User: The target is a predicted sensory transduction regulatory protein from Leptospira, possibly just one domain of it: MKDILIVEDNAIVAIHLRMFLEINGYKVVGKFAKGLEAISFIESRIPDLILMDIMLDDEINGIDIVRMIRAFTQVPVIFMSALTDQETFDQLEKLSNIKLAKKPFVEDTLLQMIQSVTNS

The starting design is a 66-residue minibinder: QRNYRILMEIFDEDFGIEIELVKDEDDEIFVLMYRNGKQYEYPYDDLDDDDKEDLDEIYKEFEAAQ

Where does it sit on the target?

Model: Its strands cover a helical surface formed by target I12, V13, H16, M19, F20 and I23. A binder loop reaches target K103 and F105, while aspartates in and just before the binder's helix face target R18 and K31. All structures and binding effects here are computed predictions, not experimental measurements.

User: What does F to K at position 15 of the binder do?

Model: Predicted affinity decreases. In the binder's loop, F15 nestles among target H16, L17, F20, F105 and E107, whereas lysine only grazes target P104. Binder D12 also loses its hydrogen bond to target H16. A charged side chain probably suits this largely nonpolar patch poorly. The starting design remains the running best.

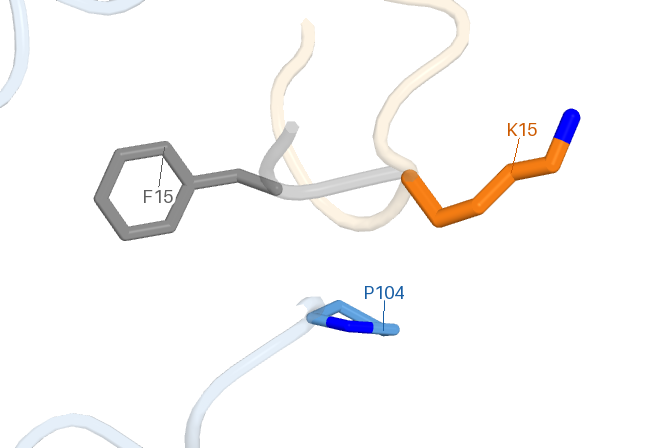
F to K at position 15 near target P104, with the old binder laid onto the new pose, the old side chain gray, the new one orange and the target blue. These views use one predicted model apiece and draw its polar contacts as dashes; the description keeps to bonds found in a majority of the models.

User: And I to F at position 19?

Model: Predicted affinity is about unchanged. On the second strand, binder I19 lies against target H16, while phenylalanine meets target I12 and I15 instead. This looks like an even trade of packing, and isoleucine stays.

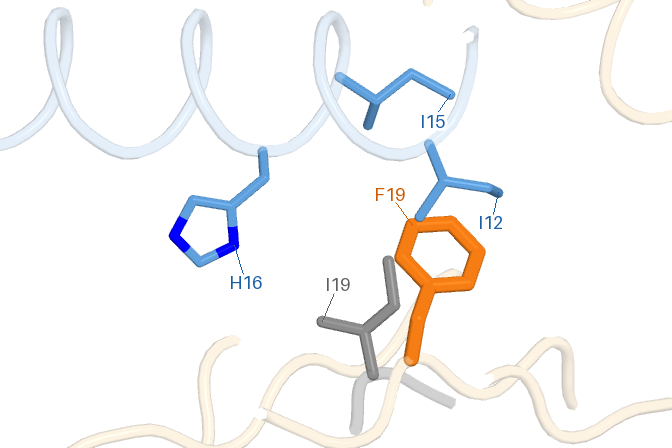
I to F at position 19, with target I12, I15 and H16.

User: What about Y to I at position 42?

Model: The predicted effect is neutral, so tyrosine stays. Isoleucine keeps this fourth-strand position against target M19 but cannot make tyrosine's hydrogen bond to target E22. A new salt bridge between binder D50 and target R18 may compensate.

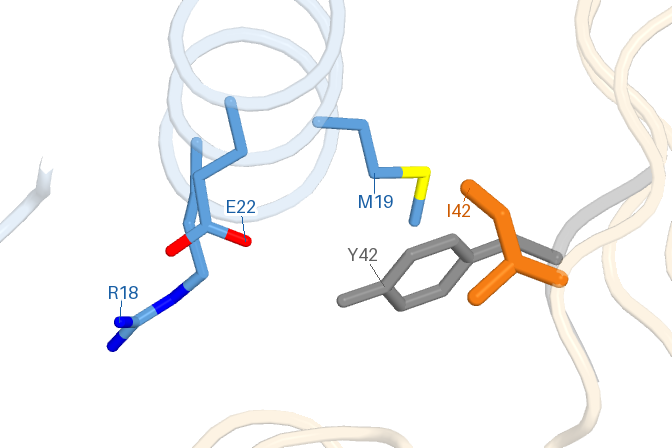
Y to I at position 42, with target R18, M19 and E22.

User: How does R to Q at position 35 fare?

Model: It is predicted to stabilize the complex, and this mutant becomes the running best. On the third strand, glutamine still rests against target F20 and E107, but arginine's salt bridges to target E107 and D108 disappear. The contacts do not explain the gain.

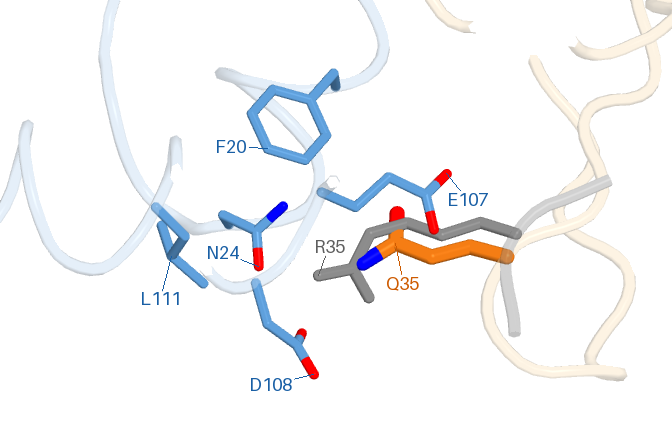
R to Q at position 35, with target F20, E107 and D108.

User: What if I to A at position 10, D to N at position 12 and Y to K at position 42 come together?

Model: Predicted affinity increases, and all three enter the running best. On the first strand, the small A10 only brushes target I12. Binder N12 hydrogen-bonds to target N10, where aspartate bonded to target H16, and lies against target I12 and V13. Binder K42 keeps the contact with target M19 and replaces a hydrogen bond to target E22 with a salt bridge.

The pose also shifts, taking binder D14 away from the like charge of target E8. Better charge matching may contribute, but no single mutation can take the credit.

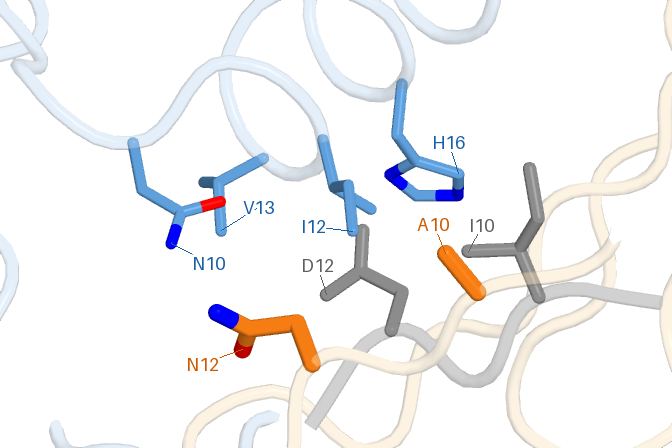
D to N at position 12 and I to A at position 10, with target N10, I12, V13 and H16.

User: And A to I at position 10, D to Q at position 51 and I to Y at position 58?

Model: Together they are predicted to diminish binding, so none is kept. Binder I10 and the helix residue Y58 both contact target I12. Also in the helix, Q51 still touches target I15 but lacks aspartate's salt bridges to target R18 and K31. The pose shifts, and binder N12 switches its hydrogen bond from target N10 to H16. The lost charge pairs are a plausible cause, though this mutant cannot separate the effects.

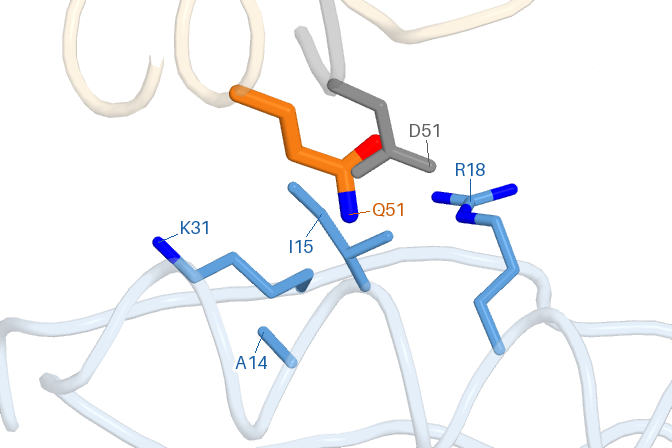
D to Q at position 51, with target I15, R18 and K31.

User: What happens with Y to L at position 40?

Model: The predicted effect is positive, and L40 joins the running best. On the fourth strand, tyrosine touches target H16 and I23 and hydrogen-bonds to target E107. Leucine instead settles against target M19, F20 and I23. Its fit to this hydrophobic cluster seems to outweigh the lost hydrogen bond.

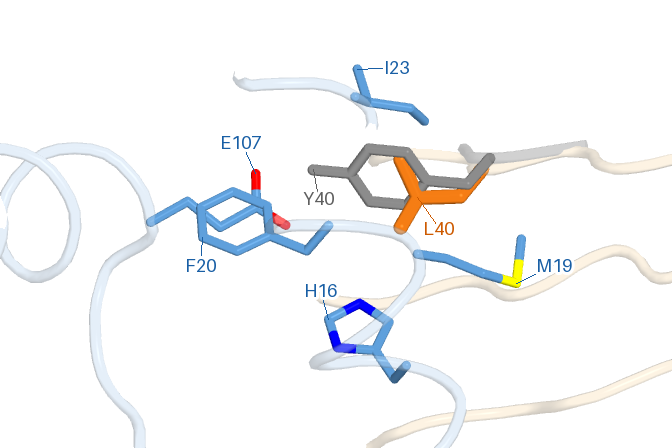
Y to L at position 40, with target H16, M19, F20, I23 and E107.

User: And I to F at position 58?

Model: This is predicted to destabilize the complex, so isoleucine stays. Binder I58 only skims target A11, I12 and I15. Phenylalanine makes fuller contact with target A11 and I12, but binder N12 loses touch with target V13. The bulky ring may disturb the neighbouring fit.

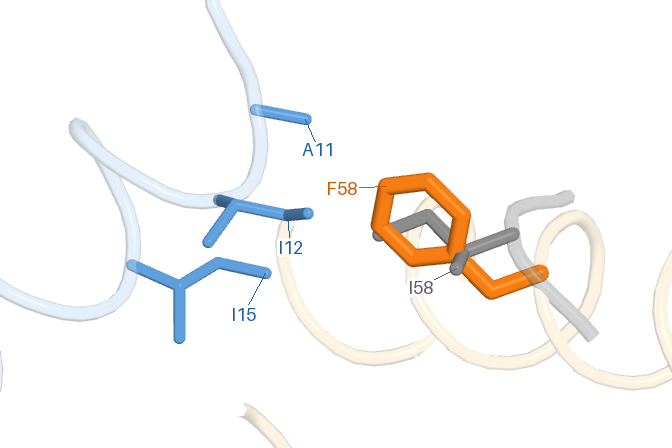
I to F at position 58, with target A11, I12 and I15.

User: What does K to E at position 42 do?

Model: Predicted affinity decreases, and lysine is retained. Both side chains lie against target M19, but glutamate turns the salt bridge with target E22 into a meeting of two negative charges. Since tyrosine and isoleucine perform alike in an earlier background, repulsion may matter more here than the loss of a polar partner.

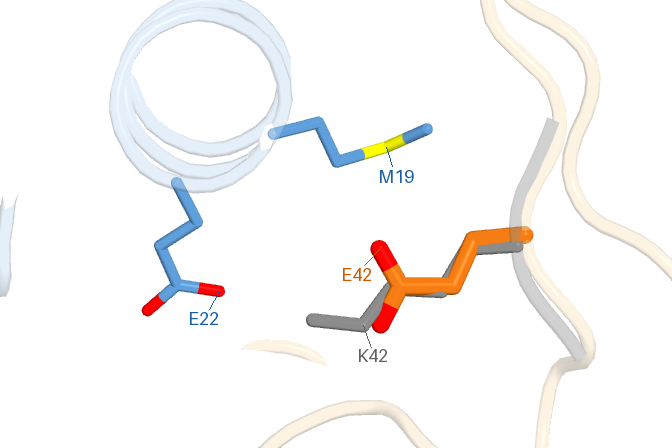
K to E at position 42, with target M19 and E22.

User: How about I to Y at position 17?

Model: The predicted effect is strongly negative, so I17 stays. From the second strand, isoleucine fits against target I12, V13 and H16, while tyrosine finds no lasting contact. The pose shifts, binder N12 loses its bond to target N10, and binder F15 leaves target V13 and K103. The site probably has no room for a large, polar-tipped ring.

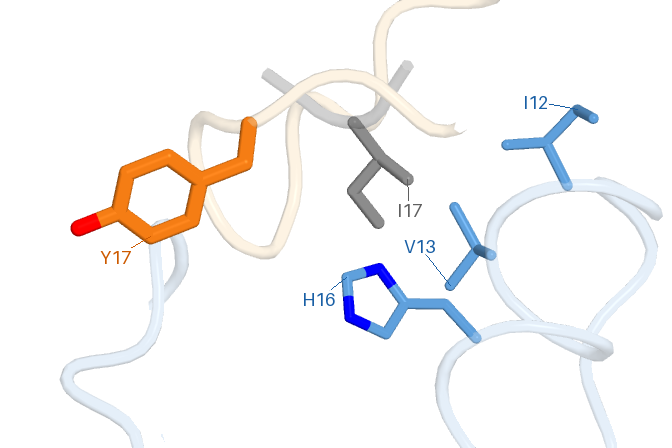
I to Y at position 17, with target I12, V13 and H16.

User: And F to M at position 15?

Model: It is predicted to boost binding, making this mutant the running best. In the current pose, binder F15 touches target V13, K103 and F105. Methionine keeps these and adds target P104. Its flexible chain may follow the target's loop better than a rigid ring, while remaining nonpolar, unlike lysine.

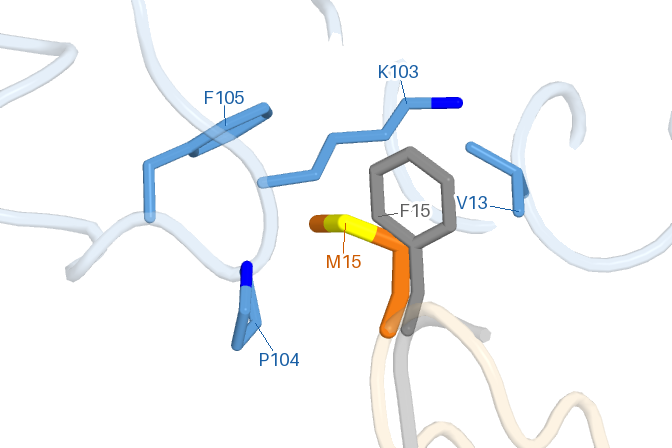
F to M at position 15, with target V13, K103, P104 and F105.

User: What about Q to V at position 39?

Model: Predicted affinity holds roughly steady. Neither side chain at this fourth-strand position engages the target consistently, which likely explains the indifference. Glutamine stays.

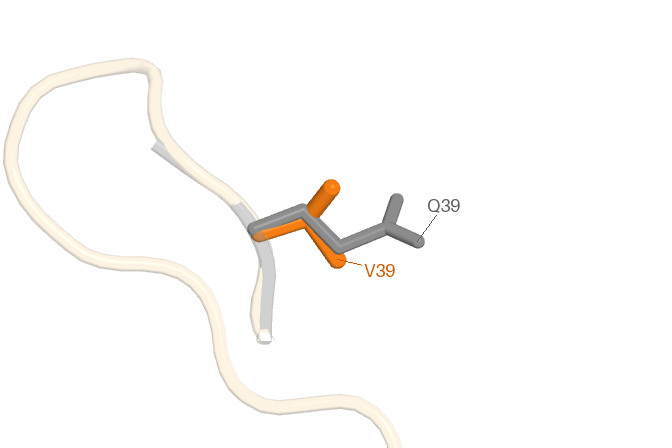
Q to V at position 39, with no target residue near enough to draw.

User: And D to E at position 48?

Model: The predicted effect is negligible, and aspartate is kept. In the loop before the binder's helix, D48 forms a salt bridge with target R18 but sits near the negative target E22. Glutamate still touches R18, without the bridge, and remains near E22.

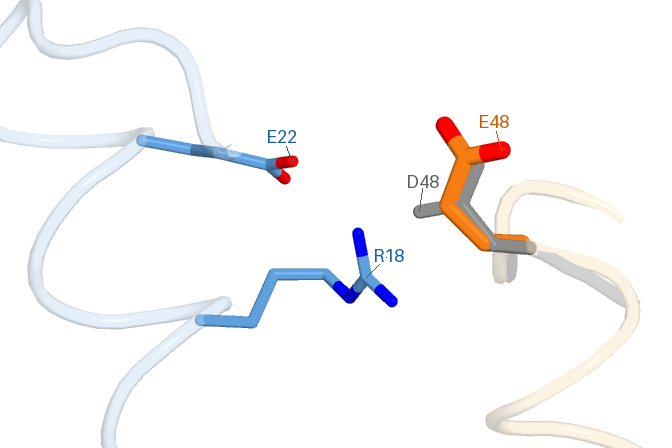
D to E at position 48, with target R18 and E22.

User: What about D to V at position 48?

Model: It is predicted neither to boost nor to diminish binding appreciably, so the running best stands. Valine touches target R18 but gives up both the salt bridge and the like-charge encounter with target E22, while binder D50 gains a bridge to target K31. These changes may cancel out.

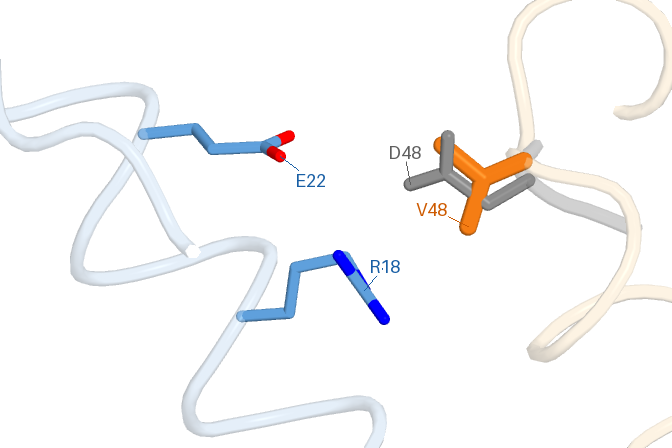
D to V at position 48, with target R18 and E22.

User: How does Q to N at position 35 fare?

Model: Predicted affinity is much the same, and glutamine stays. In this pose both amides touch target H16, and the shorter asparagine adds a hydrogen bond to target E107. Binder K38 moves its salt bridge from target E107 to D108, so the polar contacts seem to rearrange without net benefit.

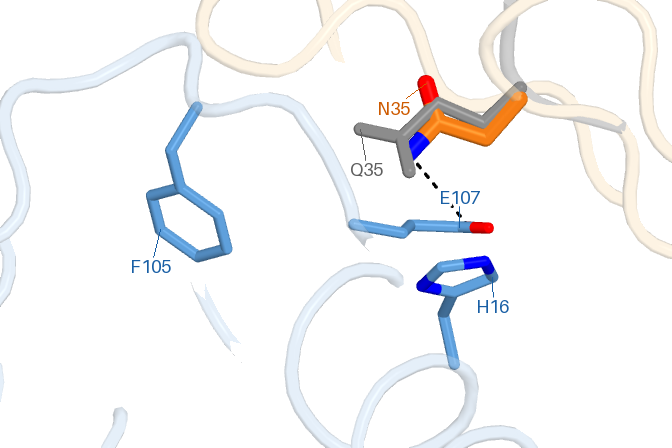
Q to N at position 35, with target H16, F105 and E107.

User: And E to R at position 41?

Model: The predicted effect is neutral. On the fourth strand, either residue makes only glancing contact with target M19, probably too little for the charge reversal to matter. Glutamate is retained.

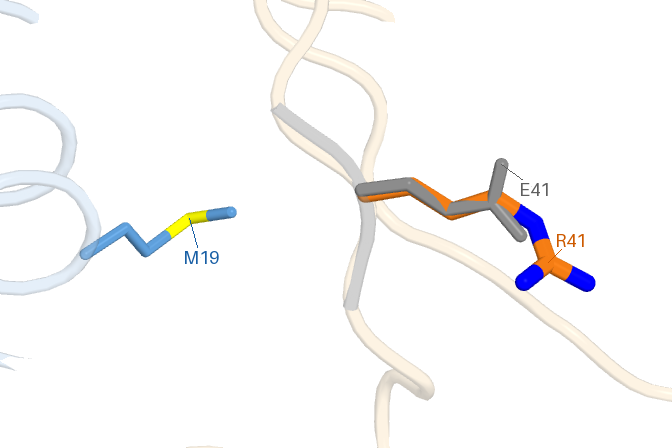
E to R at position 41, with target M19.

User: What about N to M at position 12, K to V at position 42 and D to R at position 51 together?

Model: Predicted affinity decreases sharply, and none is carried forward. In the running best, binder N12 hydrogen-bonds to target N10, K42 pairs with target E22, and D51 pairs with target R18 and K31. The mutant cannot be placed reliably on the target, so its contacts are unknown. Removing those polar partners and bringing arginine toward a positive patch could both hurt, but the blame cannot be divided.

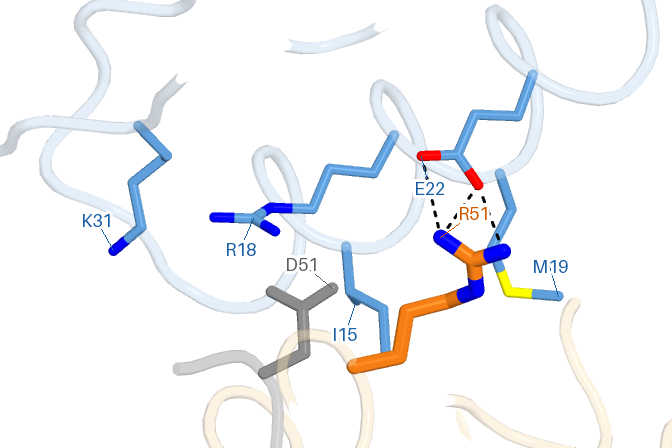
D to R at position 51, with target I15, R18 and K31.

User: And D to N at position 51 alone?

Model: It is predicted to destabilize the complex, so aspartate stays. Asparagine is similar in size and still touches target I15 and R18, but the salt bridges to target R18 and K31 vanish. Binder K42 also leaves target M19. A new bridge from binder D50 to target K31 and extra helix contacts with target I15 do not make up the difference, suggesting that the negative charge at position 51 matters.

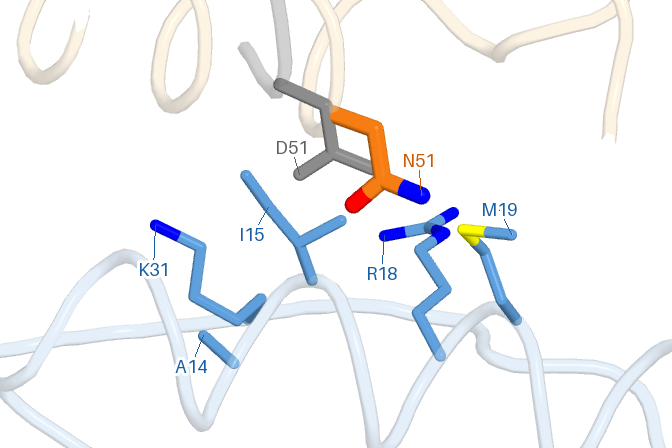
D to N at position 51, with target I15, R18, M19 and K31.

User: Which design is best overall?

Model: The best, with predicted affinity far above that of the start, is: QRNYRILMEAFNEDMGIEIELVKDEDDEIFVLMYQNGKQLEKPYDDLDDDDKEDLDEIYKEFEAAQ

It carries I to A at position 10, D to N at position 12, F to M at position 15, R to Q at position 35, Y to L at position 40 and Y to K at position 42. Its interface is predicted with confidence.

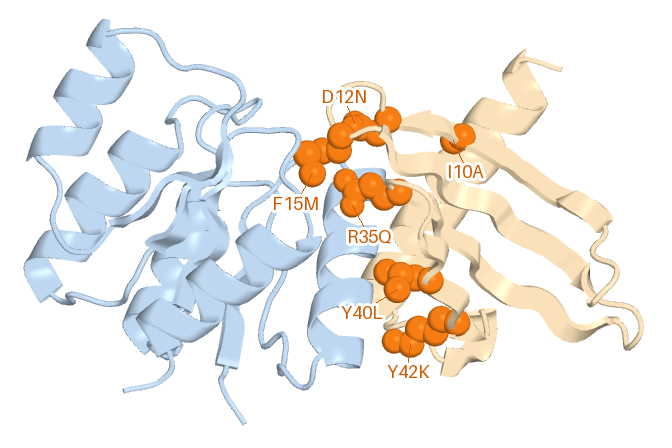
The whole final complex, with the target pale blue, the binder pale orange and the side chains that differ from the start as orange spheres.

User: What does this target want from a binder?

Model: The predictions favor a hydrophobic centre of medium-sized, nonaromatic side chains: binder I17 against target I12, V13 and H16, binder L40 against target M19, F20 and I23, and binder M15 along target K103, P104 and F105. Binder M33 also lies centrally, though no mutant tests it.

Around that centre they favor matched charges, with aspartate at binder position 51 facing target R18 and K31, and lysine over glutamate at position 42 facing target E22. A neutral amide suits position 35. Binder N12 bonds to target N10, but its benefit is seen only alongside other mutations. Binder positions 19, 39, 41 and 48 tolerate the substitutions tried.

The predictions argue against lysine at binder position 15, bulky rings at 58 and especially 17, a negative charge at 42, and removing the negative charge at 51.